Biochemist: The site on this Archease domain-containing protein from Candidatus Acetothermia bacterium mixes greasy helix and strand side chains with polar groups and an acidic loop. How does a nanobody cover the grease while satisfying the polar atoms?

The target sequence: MEEIIIQRDEQNRILGLTGRGMEEGSLATTSTLHFLQATISSMTDYLHVTPDFSVGKELHLVVDRSDSHLNREIDAIMETLVIGLKMLAKEYPGDFVVHEATVSIRV

The starting nanobody: QVQLVESGGGVVQTGDSLMLSCTVSGHTFSTRSVGWFRQTPRKQREFVAAISWSGDDTIYGNSVKGRFTVSRDNAKNMVYLRMNSLKPEDTAVYFCAVSWFGVGFAYNPSLMNYWGQGTQVTVSS

Backbone model:
Amino acid sequence: MEEIIIQRDEQNRILGLTGRGMEEGSLATTSTLHFLQATISSMTDYLHVTPDFSVGKELHLVVDRSDSHLNREIDAIMETLVIGLKMLAKEYPGDFVVHEATVSIRV
Amino acid sequence: QVQLVESGGGVVQTGDSLMLSCTVSGHTFSTRSVGWFRQTPRKQREFVAAISWSGDDTIYGNSVKGRFTVSRDNAKNMVYLRMNSLKPEDTAVYFCAVSWFGVGFAYNPSLMNYWGQGTQVTVSS
């Protein structure tokens, strides 16, 4: 069972995602990784920002919002990813779930 | 961006050994694995071997197990493919590629993020 958790702040902006149950040879996992390739490449090559990410059996991705001028573009890219992942979850019921969580950031 | 350059290709005889090198440069912070693939004109790209970028985990294609060894020298940012007991069937263009993903995913060419230009290996009878 692949599980993705989308992490949002209190303004509903995506901060990142975590994943577990990444499985070699799985069509659901492979499709997730292709969406991640496109998403990360859009940020690095088009927006020139680099998310902090790692992918093995577990997935961690943290969006880089340090340039606030790019928040709208980052939101469009990340919301497209979330839509794609939810579509994949419909294609692989029982093999893949997507959840969302709101994270409170305290300084 | 990551850039890859293969070297060490050439023409050898059946039974010979050859070592290929792949120099990996640029922004390697996201690199998790490096793979070797090969291609002949009439076939799809075939997985050969892969190694984790920061560990000693390796995987091999079935056609090369026991004959080929992949290794790494991170001080030089290099990955090597040692090819022993070469056969005419090993004739191909050999490519190295890097992936953001762990070595267990490196068998799949669609999960590679950057590719080298390739080096020709020809094994004569």
């Amino acid at each position: 069972m692949e599980e993705i958790i989308i992490q949002r702040d209190e303004q509903n902006r995506i901060l990142g995602l975590t994943g577990r149950g990444m499985e070699e040879g799985s069509l659901a996992t492979t499709s997730t990784l292709h969406f991640l390739q496109a998403t990360i490449s859009s940020m690095t090559d088009y927006l020139h920002v680099t998310p902090d990410f790692s992918v093995g059996k577990e997935l961690h991705l943290v969006v880089d919002r340090s340039d606030s001028h790019l928040n709208r573009e980052i939101d469009a890219i990340m919301e497209t990813l979330v839509i794609g992942l939810k579509m994949l979850a419909k294609e692989y019921p029982g093999d893949f779930v997507v959840h969302e969580a709101t994270v409170s950031i305290r300084v | 961006q990551v850039q890859l350059v293969e070297s060490g290709g050439g023409v050898v005889q059946t039974g010979d050994s050859l070592m290929l090198s792949c120099t990996v440069s640029g922004h390697t912070f996201s690199t998790r694995s490096v793979g070797w693939f090969r291609q002949t004109p009439r076939k799809q790209r075939e997985f050969v071997a892969a190694i984790s970028w920061s560990g000693d985990d390796t995987i091999y294609g079935n056609s090369v197990k026991g004959r080929f060894t992949v290794s790494r020298d991170n001080a030089k940012n290099m990955v090597y493919l040692r090819m022993n007991s070469l056969k005419p069937e090993d004739t191909a263009v050999y490519f190295c590629a890097v992936s953001w993903f762990g070595v267990g995913f490196a068998y799949n060419p669609s999960l590679m993020n950057y590719w080298g230009q390739g080096t020709q290996v020809t094994v004569s009878s």

Structural biologist: Mainly with its CDR3 loop. Every structure and binding outcome here is computed, not measured. Numbering runs sequentially along each chain, without an antibody scheme. Mutations are always in the binder, and each mutant is compared with the baseline, the best design so far.

Biochemist: S30 in CDR1 rests on target F53, and F105 in CDR3 on target E23, E24, T29 and L33. If I introduce S30V+F105M, does predicted binding go down?

Structural biologist: Yes, it drops sharply, and no reliable pose emerges. Flexible methionine may be a poor substitute for a flat ring, but the valine could also be responsible.

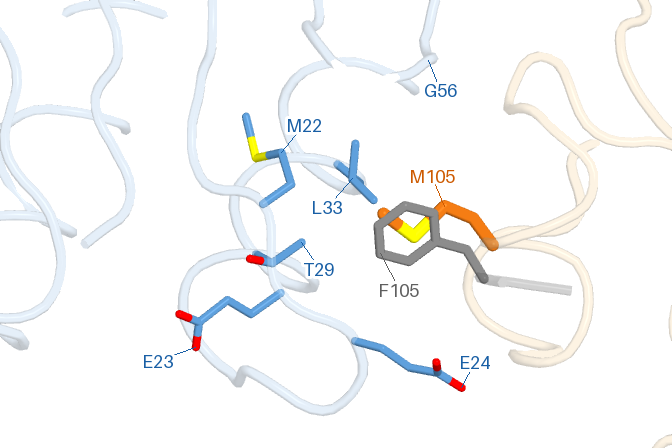
F105M beside target E23, E24, T29 and L33, with the old side chain gray, the new one orange and target residues blue. Throughout, dashed lines are the polar contacts of just the one model drawn; the text counts only contacts that most of the models share.

Biochemist: G104 in CDR3 only grazes target E24. How does G104L affect predicted affinity?

Structural biologist: There is no discernible effect. Leucine reaches target E24 and K57, and neighboring binder residues pick up contacts, but F105 leaves target E23 and binder S110 loses its backbone hydrogen bond to target Q37. The gains and losses may cancel.

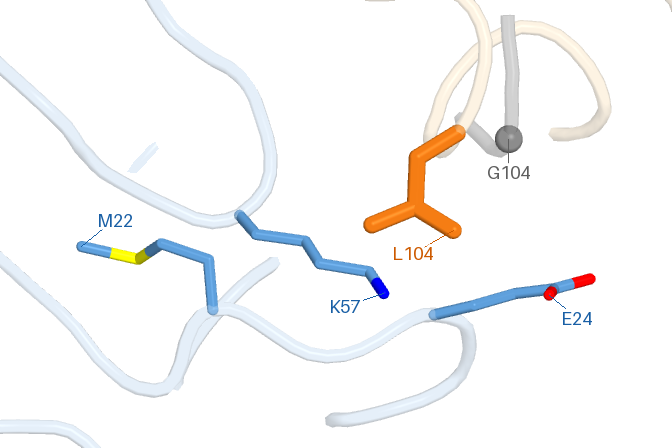
G104L with target M22, E24 and K57.

Biochemist: W100 in CDR3 lies against target Q37, I40 and F53. With W100K, is predicted binding increased, decreased or unchanged?

Structural biologist: Greatly decreased, with no dependable pose. Lysine probably fails to cover I40 and F53 as a broad ring does, and it brings a charge to a greasy patch.

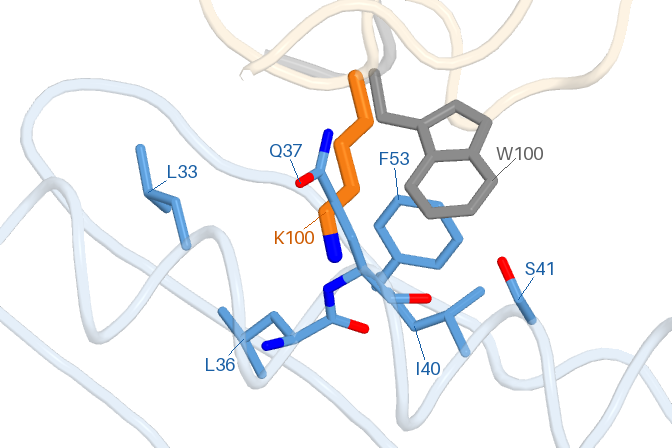
W100K laid onto the earlier pose, near target Q37, I40 and F53.

Biochemist: Back to G104 and its glancing contact with target E24. What is the net effect of G104Q?

Structural biologist: A net gain in predicted binding, so this becomes the baseline. Glutamine settles against E24. It may add surface while keeping a polar tip suited to an acidic neighbor, though no new hydrogen bond appears.

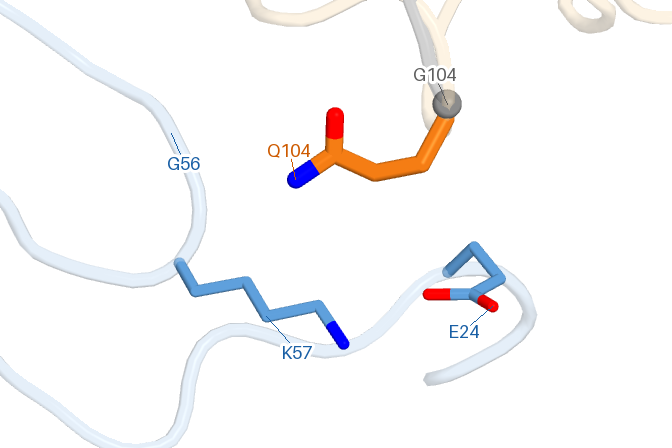
G104Q with target E24, G56 and K57.

Biochemist: In CDR3, F101 contacts target L33, Q37 and V55; F105 now spans target M22, E23, E24, T29, L33 and G56; and N108 brushes target T30. Does F101Y+F105K+N108S weaken the hold?

Structural biologist: Yes, the predicted hold is much weaker, and the pose is uncertain. Adding a hydroxyl and a charge near L33 could spoil hydrophobic packing, but no single mutation can be blamed.

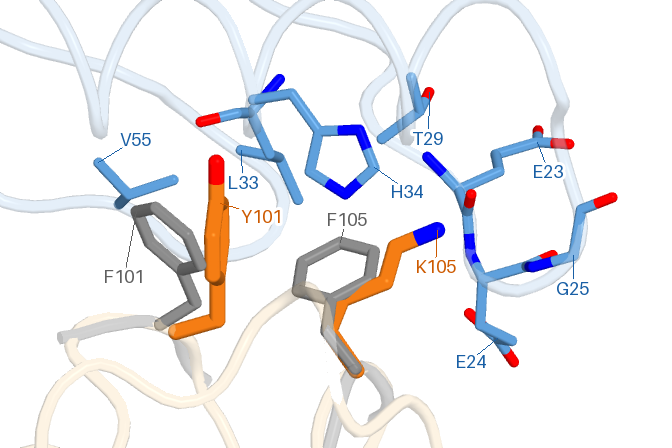
F101Y and F105K laid onto the earlier pose, near target E24, T29, L33 and V55.

Biochemist: F101 sits on target L33, Q37 and V55, and L111 in CDR3 on target L33 and H34. If I make F101R+L111F, does binding fall?

Structural biologist: Yes, steeply in the prediction, which finds no convincing pose. Arginine may be costly to bury between L33 and V55, or phenylalanine too bulky for the leucine's place.

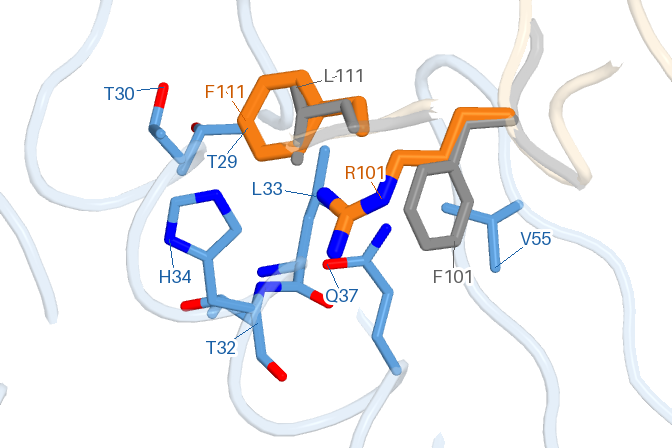
F101R and L111F laid onto the earlier pose, near target L33, H34, Q37 and V55.

Biochemist: Take W100 again, on target Q37, I40 and F53. What does W100R do to affinity?

Structural biologist: Predicted affinity decreases greatly, and no trustworthy pose remains. Arginine has a flat end but is charged like lysine, which suggests this patch prefers a nonpolar face.

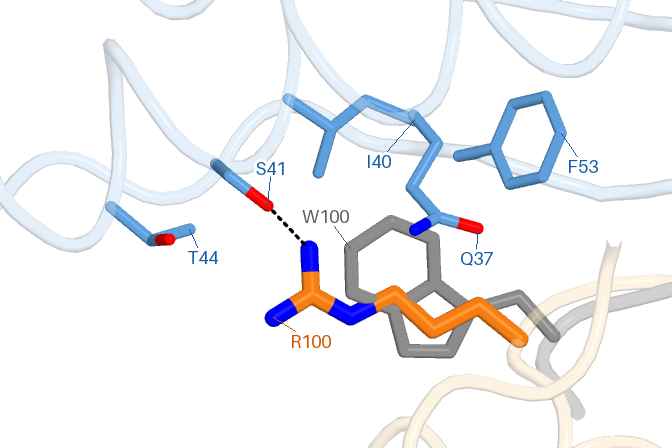
W100R with target Q37, I40, S41 and F53.

Biochemist: F29 in CDR1 has no lasting contact with the target. Is binding higher, lower or unchanged with F29L?

Structural biologist: Essentially unchanged in the prediction. Leucine makes no lasting contact either, so this hydrophobic swap seems to matter little to the interface.

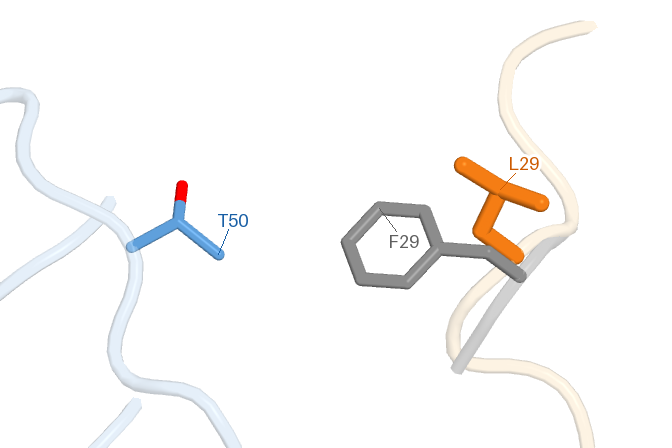
F29L with target T50.

Biochemist: What is the net effect of F29E+F105R, changing that same F29 and the ring lying across target M22, E23, E24, T29, L33 and G56?

Structural biologist: A large predicted loss, without a reliable pose. Arginine might seem suited to the glutamates, but it removes the ring from T29 and L33. A charge at binder position 29 could also unsettle CDR1.

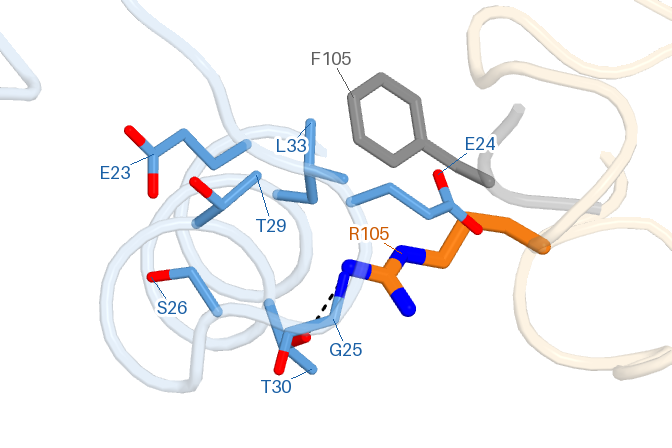
F105R with target E23, E24, T29 and L33.

Biochemist: S110 in CDR3 hydrogen-bonds to target H34 and, through its backbone, to Q37. Binder N113 skims that Q37, while F29 stays clear of the target. Does F29Y+S110G+N113S loosen the hold?

Structural biologist: Yes, the modelled hold is far weaker and the pose unresolved. Glycine removes the serine hydroxyl and makes the loop more flexible, a plausible cause, though the other mutations may contribute.

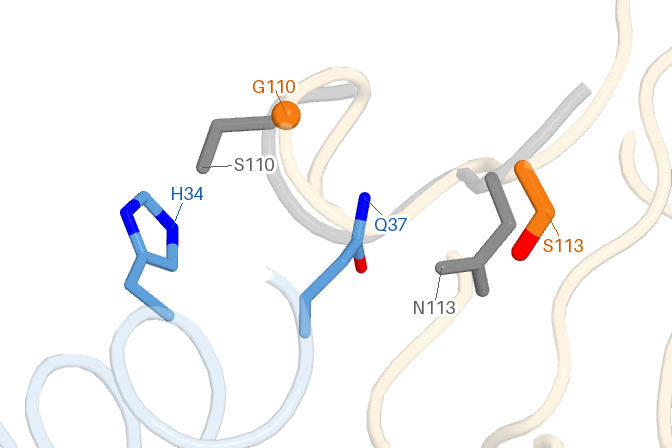
S110G and N113S with target H34 and Q37.

Biochemist: Q104 rests on target E24. If I introduce Q104P, does binding go down?

Structural biologist: Yes, predicted binding drops a long way. Proline hardly reaches E24, and binder S110 loses its backbone bond to target Q37. That bond also disappears with the harmless G104L, so proline's constraint on the loop backbone seems the likelier cause.

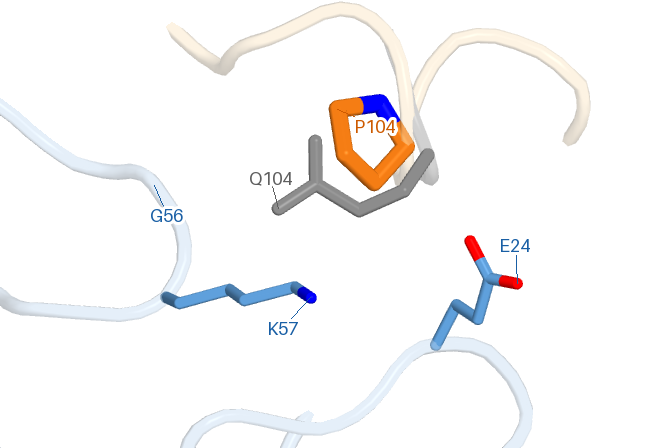
Q104P with target E24, G56 and K57.

Biochemist: S33 in CDR1 has no persistent target contact, and G102 in CDR3 forms a backbone-to-backbone hydrogen bond with target V55. How does S33T+G102Q affect affinity?

Structural biologist: Predicted affinity increases, and both mutations join the baseline. Q102 keeps the bond and adds packing on target V55 and G56, although binder F105 loses target E23 and binder Y107 loses its hydrogen bond to the target G25 backbone. The extra packing may explain the gain, but T33, still off the target, could help indirectly.

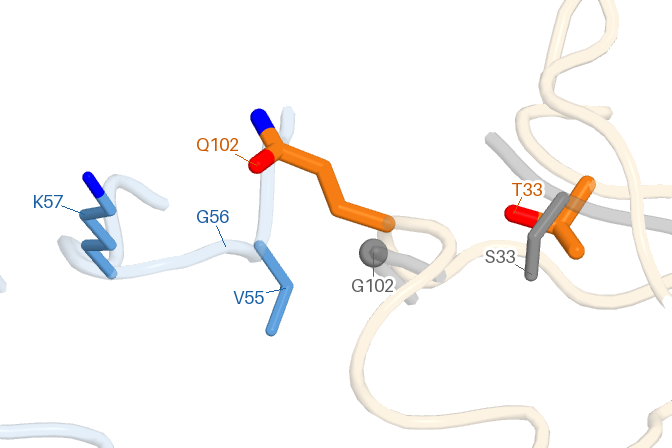
G102Q and S33T with target V55, G56 and K57.

Biochemist: R32 in CDR1 lightly touches target F53, and Q102 has those contacts with target V55 and G56. Does R32S+Q102M raise binding, lower it or leave it alone?

Structural biologist: It lowers predicted binding greatly. Methionine keeps glutamine's contacts, S32 loses touch with the target, and binder S110 loses its backbone bond to target Q37. Yet binder F29, T31 and Q104 gain contacts, so the interface changes don't readily explain so large a fall.

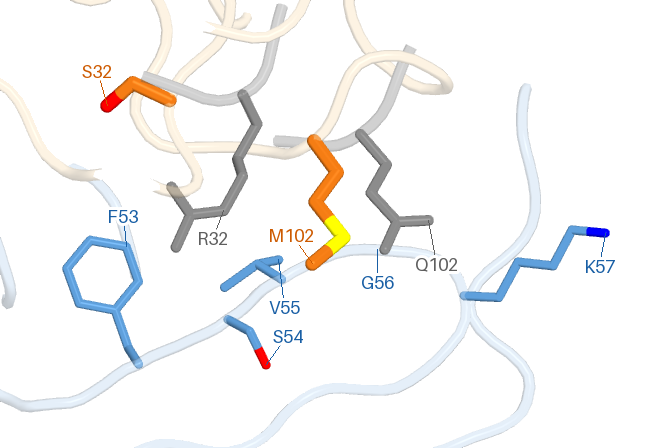
Q102M and R32S with target F53, S54, V55 and G56.

Biochemist: M112 in CDR3 only just meets target Q37. What is the net effect of M112L?

Structural biologist: A net loss in predicted binding. Leucine touches Q37 just as lightly, and binder Y107 even regains its bond to target G25. The contacts offer no explanation; perhaps methionine supports the loop's own shape.

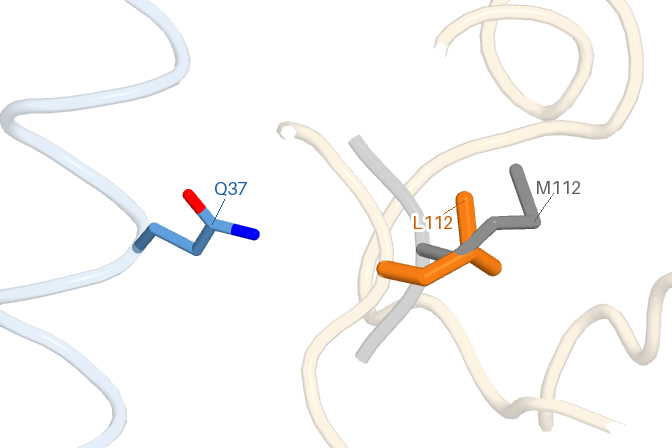
M112L with target Q37.

Biochemist: At the same M112, on the fringe of target Q37, does M112K reduce the hold?

Structural biologist: Yes, the predicted hold is greatly reduced, and no credible pose is found. That fits a role within the nanobody, which a branched side chain might fill imperfectly and a charged one poorly.

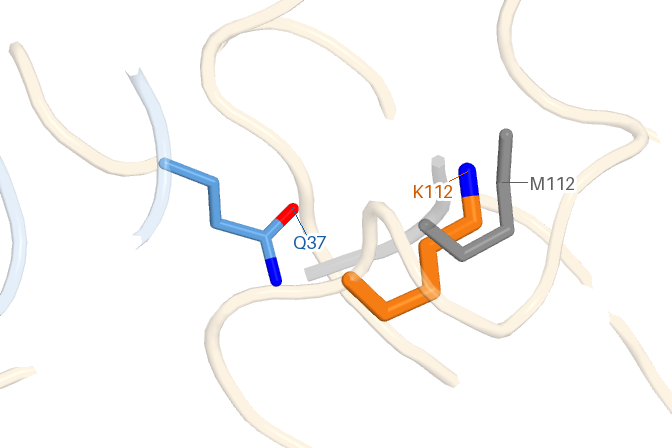
M112K with target Q37.

Biochemist: W100 covers target Q37, I40 and F53, and F105 now covers target M22, E24, T29, L33 and G56. If I introduce W100F+F105Y, does binding drop?

Structural biologist: No, it holds steady in the prediction, so the baseline stays. F100 keeps tryptophan's partners and adds target S41. Y105 gives up M22 but hydrogen-bonds to the G56 backbone, while binder R32 bonds to the target F53 backbone. Keeping both positions aromatic seems to preserve the packing, though opposing effects could be hidden in the pair.

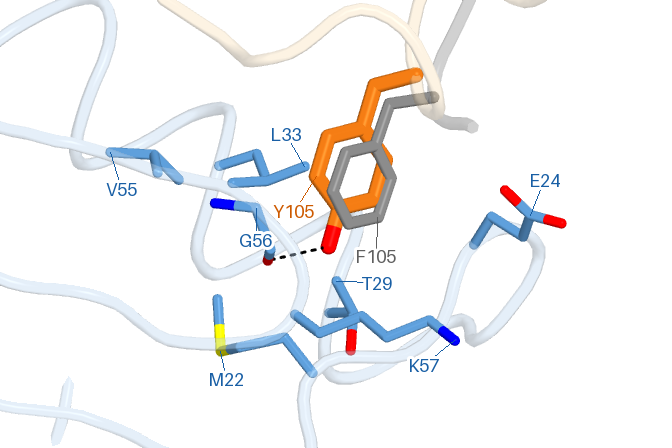
F105Y with target E24, T29, L33 and G56.

Biochemist: Q104 now just brushes target E24, G56 and K57. F105 has the same partners as before, and Y107 in CDR3 leans on target E24. What does Q104L+F105Y+Y107R do to affinity?

Structural biologist: Predicted affinity increases, making this the baseline. L104 packs against target G56 and K57. Y105 trades target M22 for V55 and bonds to the G56 backbone, and R107 forms a salt bridge with target E24. Binder R32 also bonds to the target F53 backbone, and W100 reaches target S41. The charge pair is an attractive explanation, since L104 and Y105 each appear in earlier neutral mutants, but nothing isolates it.

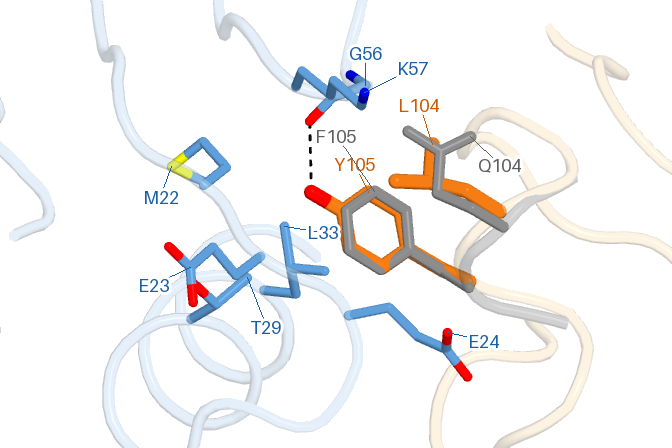
F105Y and Q104L with target E24, T29, L33, G56 and K57.

Biochemist: Which design comes out best overall?

Structural biologist: That last mutant, which differs from the start by S33T+G102Q+G104L+F105Y+Y107R. It is predicted to bind far better than the starting nanobody, and its modelled interface is confident.

Its sequence: QVQLVESGGGVVQTGDSLMLSCTVSGHTFSTRTVGWFRQTPRKQREFVAAISWSGDDTIYGNSVKGRFTVSRDNAKNMVYLRMNSLKPEDTAVYFCAVSWFQVLYARNPSLMNYWGQGTQVTVSS

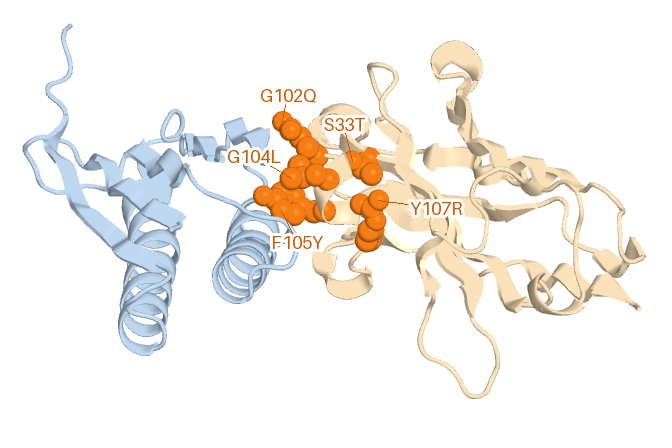
The final complex, with the target pale blue, the binder pale orange and side chains that differ from the start as orange spheres.

Biochemist: So what does this target want from a binder?

Structural biologist: The predictions favor a hydrophobic center built from CDR3: an aromatic ring at 100 on target I40 and F53, F101 on target L33 and V55, a ring at 105 on target T29 and L33, and L111 on target L33. Polar partners surround it. Binder Q102 bonds to the target V55 backbone, Y105 to that of G56, and R32 to that of F53, while S110 engages target H34 and Q37. At the edge, the best design puts leucine at 104 against target G56 and K57, and arginine at 107 opposite target E24.

They disfavor positive charge at binder position 100, proline at 104, and leucine or lysine in place of M112, despite its slight contact. Charges at 101 or 105, glycine at 110 and the R32S+Q102M pair also look risky, though that evidence comes only from combined mutations.